An aspartate on an exposed helix, flanked by a leucine and a phenylalanine, marked the binding site on the target, a DinB family protein from Persicobacteraceae.

Target sequence, possibly one domain of the protein: MKTKSVSIELFKQLLFVCDQIGEKAFTDKLEILSGSTIGQHIRHIVEFYDCLMRSSETGSLCYDKRAHDKSLESDMGKMVAKIHELNGWLGSLESDKTLELEIAYPLSGVDKEKMGTSVLREIVYNIEHMIHHMAIIKIGLNQSFPDLKLPAHFGVAQSTVVYQMQN

Starting minibinder, 82 residues: QPPGRRELPATLNGRTVTLHVRLSDDDDEDLDDLFEEIRERVEELSDAPDEAAAAEQAYRRAAEVAKESGGKRVTTFYVQYN

The two are predicted to dock like this:
Amino acid sequence: MKTKSVSIELFKQLLFVCDQIGEKAFTDKLEILSGSTIGQHIRHIVEFYDCLMRSSETGSLCYDKRAHDKSLESDMGKMVAKIHELNGWLGSLESDKTLELEIAYPLSGVDKEKMGTSVLREIVYNIEHMIHHMAIIKIGLNQSFPDLKLPAHFGVAQSTVVYQMQN
Amino acid sequence: QPPGRRELPATLNGRTVTLHVRLSDDDDEDLDDLFEEIRERVEELSDAPDEAAAAEQAYRRAAEVAKESGGKRVTTFYVQYN
């Protein structure tokens, strides 16, 4: 399955970034990111994947009910441990599995909708969600670490990468 | 490179790799023996079903050794295949 391989590769790019910037920069508040930190953006990525991983066992997925662990944004060692746990789970996937997705709409906060989805479909969503946060992280890295050589296409949507390679 | 960060050449599941490892709180310590123990204990691993599983196992072993033998936490870790 290529979606799990893409996820694992993107997490490897995040591990590379963590290694290059170190723990201090991981928690630095960045004005260009409206006061958010690189650690906060990575925490959002991993908590969504973690929610999906746990939902693959229960059959029910709701990102609004995901676990929050603020230590993931302040303790880079815990973040690295979580990424390796997620990669182990992704590597163990052999086939797709159906899930029930629950969505809460923000206008009322009480209206919820349930729909069918699957683990692989949600991995596709999580890839784009991760890339979105990587693009934001890239803005912060370009300011704080202008000499850092990022992996090719860091924070670039998969469809945009395909187009650029053809031209 | 910080003194608590090493690139460790190793063999993992019959393949040549580089382990990228960073340890916590390393200012005053000679860490050569600890990094060598990490490399050796990671090299003992076998039978991972794929590269991601091998990297997770390597990370868990490195974290275990760092804590038990050096009182250190692993703050970054990844496996680079050659």

All structures and outcomes here were computed predictions, and none was tested experimentally.

At the start, that aspartate, target D19, was met by binder R5, R22, T76 and Y78, while the binder's second helix lay against the target helix carrying H84. Each mutant was made from, and compared with, the parent sequence, meaning the best design so far. All substitutions were in the binder.

The E56K/R73V mutant honestly looked like a large step backward in the prediction. Binder E56 had rested against target H84, and loop residue R73 had formed a salt bridge with target D75. The mutant could not be placed reliably. Valine cannot keep that bridge, but the charge reversal at 56 may also have contributed.

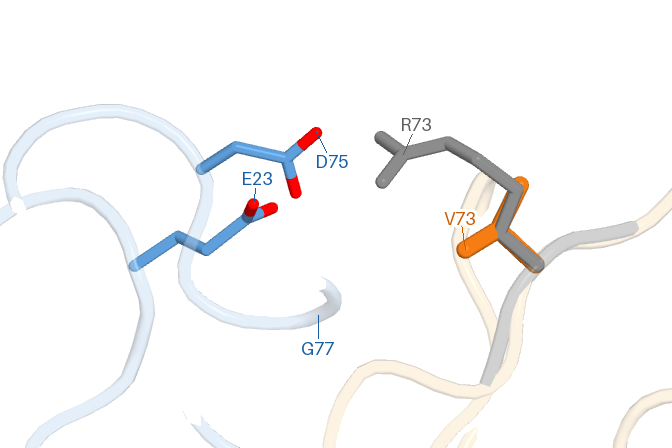
R73V overlaid on the parent pose, with the old side chain in gray, the new one in orange, and target E23, D75 and G77 in blue. The close-ups each come from a single predicted structure, whose polar contacts are dashed; some don't hold up in repeat predictions, and the text doesn't count them.

As far as predicted binding went, D50L/T76S was strongly detrimental. Binder loop residue D50 had only grazed target G91, whereas T76, on the third strand, had sat against C18 and D19. No dependable binding mode remained, perhaps owing to the lost threonine methyl, the hydrophobic leucine in the loop, or both.

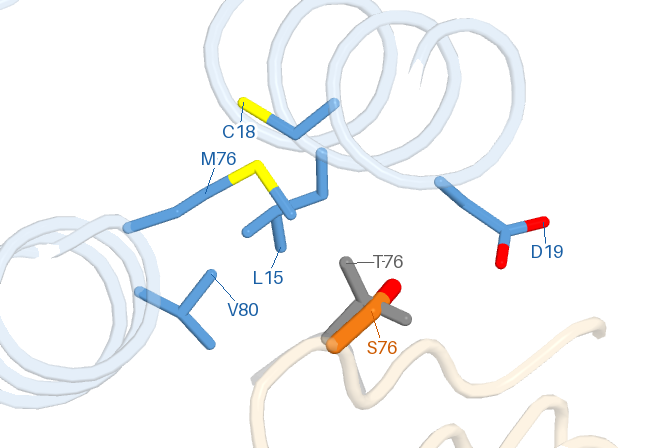
T76S overlaid on the parent pose, with target L15, C18, D19, M76 and V80.

The modelled interface after E56F/F77K was plausibly far less stable. Both binder positions had met target H84, E56 through packing and F77 through a backbone hydrogen bond, and the mutant's placement became uncertain. Lysine retains those backbone atoms, so new bulk or charge near the histidine seemed the likelier cause.

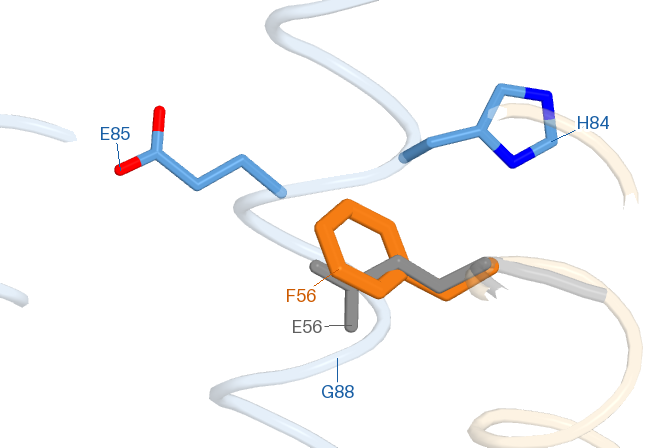
E56F overlaid on the parent pose, with target H84, E85 and G88.

Scoring of R22H placed its predicted binding far below the parent sequence. From the second strand, binder R22 had hydrogen-bonded to the backbone of target D19. Histidine is shorter and mostly neutral, which may explain why no convincing complex emerged.

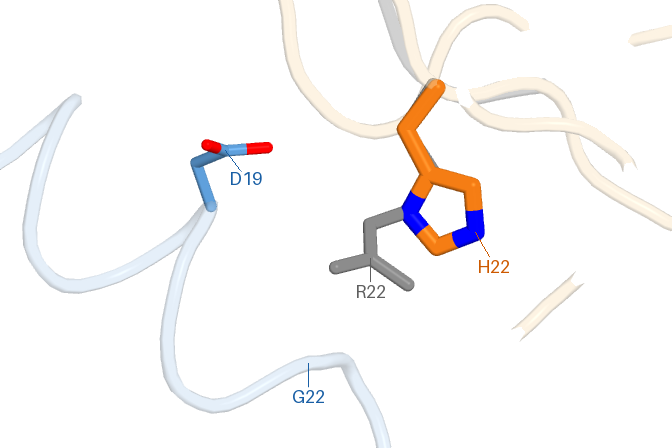
R22H overlaid on the parent pose, with target D19 and G22.

Mutant R73K, scored against the target, showed essentially no change in predicted affinity. Lysine kept the salt bridge to target D75, suggesting that either positive side chain could serve. Binder T76 gained packing against target V80, while binder T75 lost its contact with E23. The substitution was not retained.

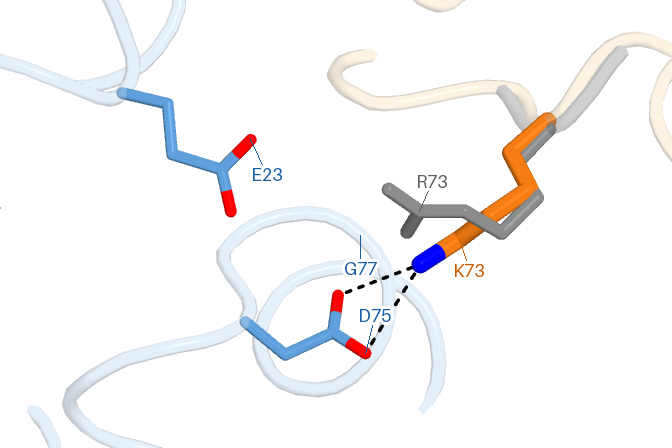
R73K with target E23, D75 and G77.

Honestly, the F77P mutant looked like a major setback for predicted binding. The backbone of binder F77 had hydrogen-bonded to target H84, and the mutant had no trustworthy placement. Proline lacks an amide hydrogen and fits strands poorly, so it may have disrupted that backbone, besides removing the aromatic ring.

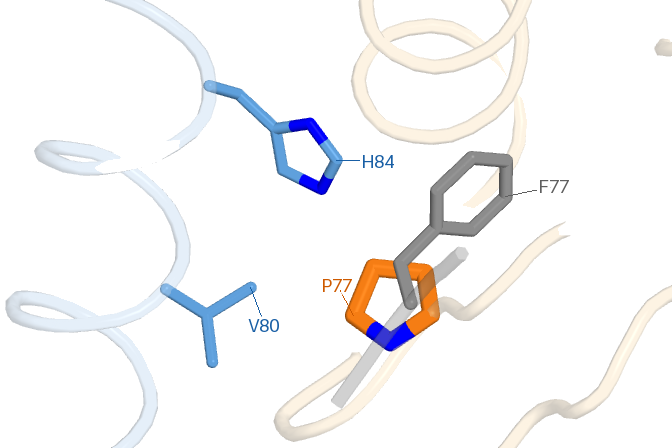
F77P with target V80 and H84.

For computed binding to the target, R5M/V74Q was very harmful. Binder R5, on the first strand, had formed a salt bridge with target D19, while loop residue V74 had merely brushed G77. The lost charge pair could explain why the mutant docked unreliably, although the substitutions were not separated.

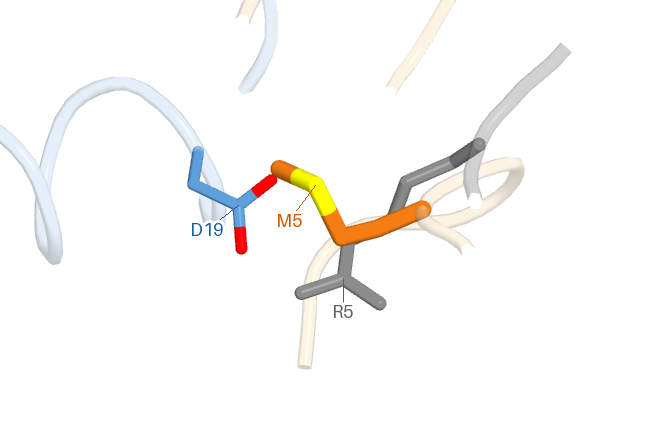
R5M overlaid on the parent pose, with target D19.

The interface after R22Y was predicted to be much less stable. Binder R22's hydrogen bond to the target D19 backbone gave way to an ill-defined complex. Tyrosine, like histidine, can donate a hydrogen bond, so arginine's charge or flexible reach probably mattered.

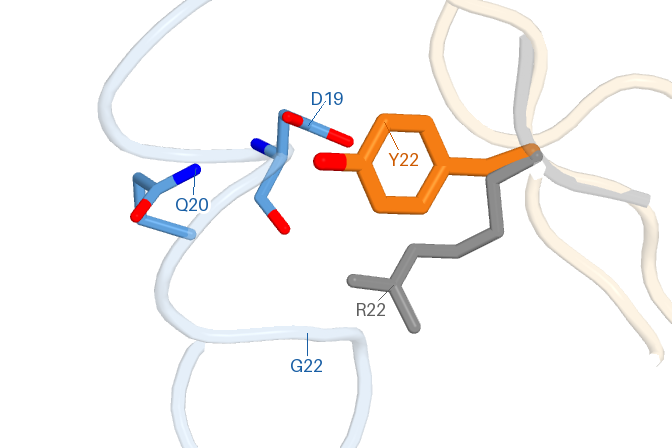
R22Y overlaid on the parent pose, with target D19, Q20 and G22.

The prediction for R5G/E56R put it far below the parent sequence. Glycine removed the side chain that had paired with target D19, and arginine put a long, positive group where binder E56 had touched target H84. Either could have accounted for the mutant's uncertain placement.

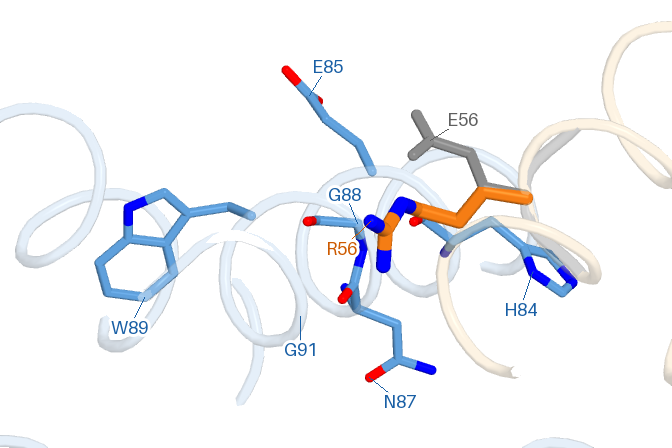
E56R overlaid on the parent pose, with target H84, E85, N87, G88, W89 and G91.

Mutant F77K/Y78Q showed a large loss in predicted affinity. Binder Y78 had covered target L15, F16 and D19, next to F77's backbone bond with H84. No credible complex formed, plausibly because flexible polar side chains were poor replacements for aromatic rings beside a hydrophobic patch.

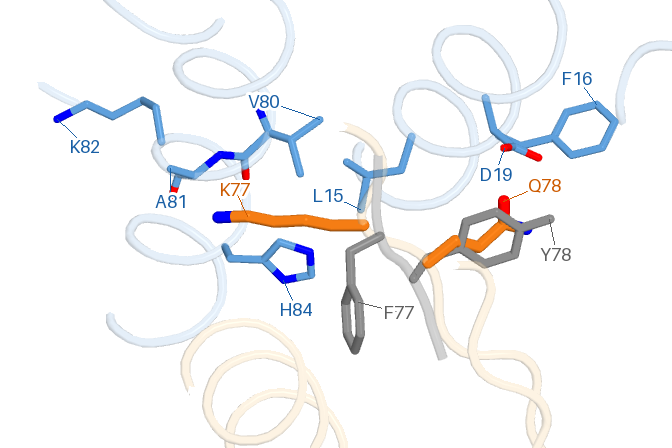
F77K and Y78Q overlaid on the parent pose, with target L15, F16, D19, V80, A81, K82 and H84.

The V79I mutant honestly looked like an improvement in the prediction. This third-strand position made only glancing contact with target K12, both before and after, so the contacts did not explain the gain. V79I entered the parent sequence.

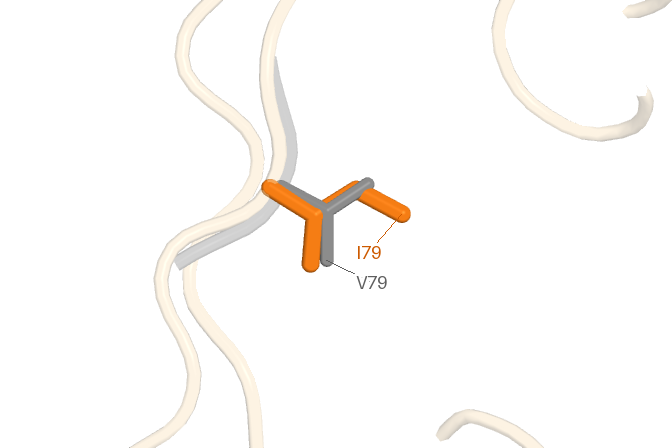
V79I, with no target residue close enough to be drawn.

As far as predicted binding went, E56S/T75K was strongly beneficial. Where binder E56 had simply leaned on target H84, S56 hydrogen-bonded to its backbone and packed against N87. Binder K75 replaced threonine's packing against target E23 with a salt bridge, and binder D50 gained one with target K4. Serine may have let the helices approach while lysine complemented an acidic edge, but neither could be credited alone. Both were carried forward.

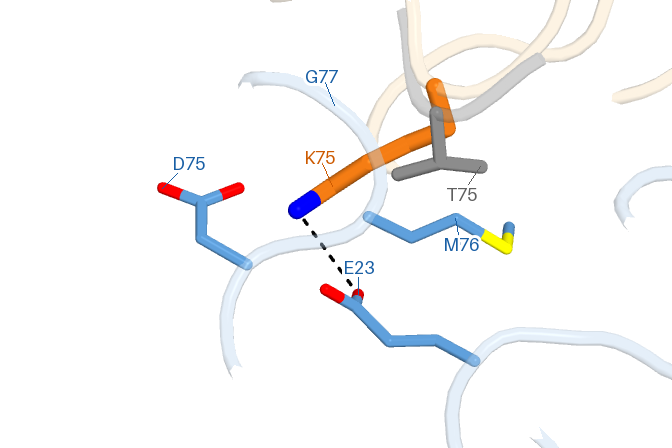
T75K with target E23, D75, M76 and G77.

The computed interface after R5Y/R22K was plausibly far less stable. In the parent sequence, both arginines now formed salt bridges with target D19. Y5 still touched D19 and hydrogen-bonded to it, but K22 made no persistent target contact. Binder H20 picked up packing and a hydrogen bond with D19, while binder D50 lost its bridge to K4, and S56 and T76 lost their packing against N87 and C18, respectively. Hydrogen bonds apparently did not make up for the charge pairs.

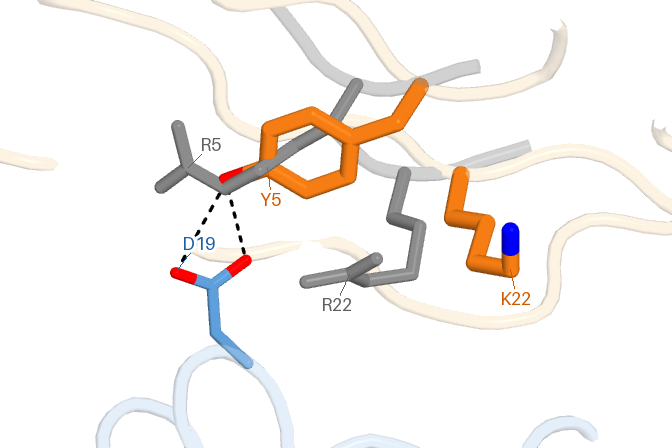
R5Y and R22K with target D19.

Scoring of E51K/Y59F left its expected binding far below the parent sequence. On the second helix, binder E51 had formed a salt bridge with target K12, and Y59 had lain across V80, A81 and H84. The mutant found no reliable position. Repulsion between the lysines was a reasonable explanation, though the missing tyrosine hydroxyl may also have mattered.

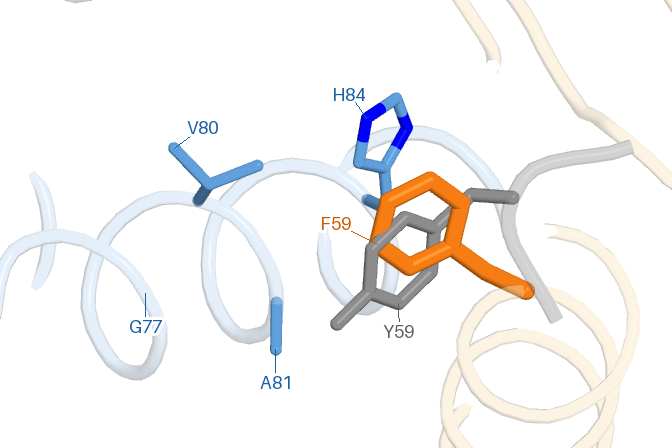
Y59F with target G77, V80, A81 and H84.

Mutant A52G, scored against the target, showed a gain in predicted affinity. Binder A52 had packed against target I8 and N87, whereas glycine only skimmed these and G88. Meanwhile, binder Y78 gained packing against target K12. Removing the methyl group may have let the binder settle differently. A52G joined the parent sequence.

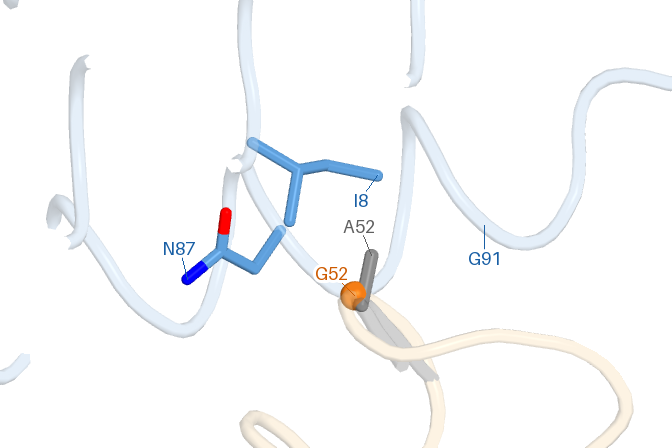
A52G with target I8, N87 and G91.

Honestly, the T76S mutant looked like a big step backward for modelled binding. Binder T76 had nestled against target C18, D19 and M76 and hydrogen-bonded to D19. Serine kept the D19 interactions but lost C18 and M76, suggesting that threonine's methyl group supplied important packing. The parent sequence stayed unchanged.

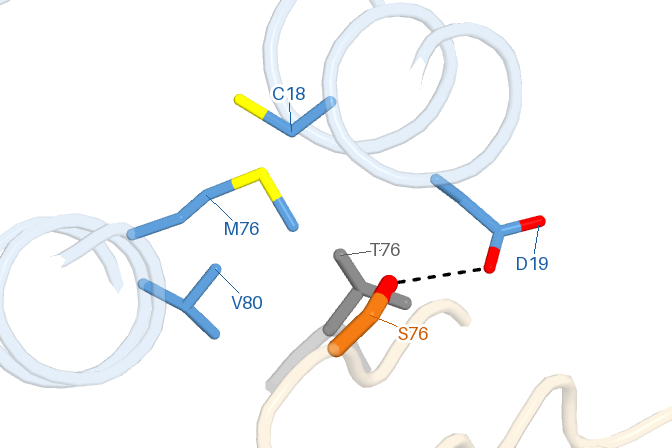
T76S with target C18, D19, M76 and V80.

The best design overall carried A52G, E56S, T75K and V79I. It ranked far above the start, and its interface was predicted with confidence.

Final sequence: QPPGRRELPATLNGRTVTLHVRLSDDDDEDLDDLFEEIRERVEELSDAPDEGAAASQAYRRAAEVAKESGGKRVKTFYIQYN

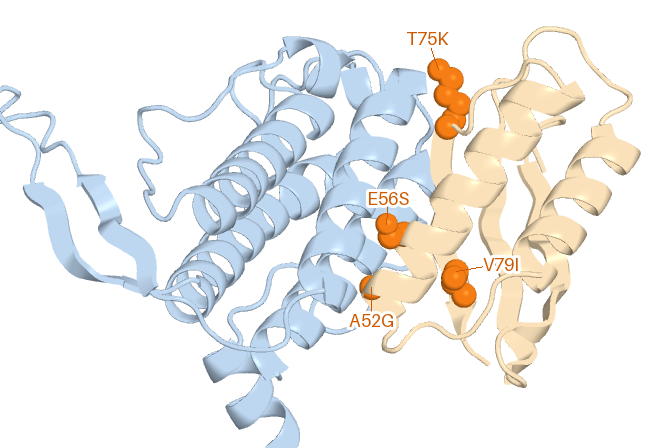
The whole final complex, with the target in pale blue, the binder in pale orange, and side chains that differ from the start as orange spheres.

The predictions favored a binder that met the target's acidic residues with positive charge: arginines at 5 and 22 for D19, arginine or lysine at 73 for D75, and lysine at 75 for E23. Conversely, acidic binder residues at 50 and 51 paired with target K4 and K12. Between these charged regions, they favored threonine at 76 against target C18 and M76, phenylalanine at 77 with its backbone bonded to H84, and tyrosines at 78 and 59 over the target's L15/F16 and V80/A81 patches. Small residues suited the second helix, with glycine at 52 and serine at 56, although S56 and K75 were only introduced together. Isoleucine was preferred to valine at 79 for no evident reason.

The clearest things to avoid, according to the predictions, were histidine or tyrosine at binder position 22, serine at 76 and proline at 77. Paired substitutions also argued, less directly, against removing the charge at 5 or 73, reversing it at 51, placing bulky or positive side chains at 56, and stripping the aromatic rings from 77 and 78.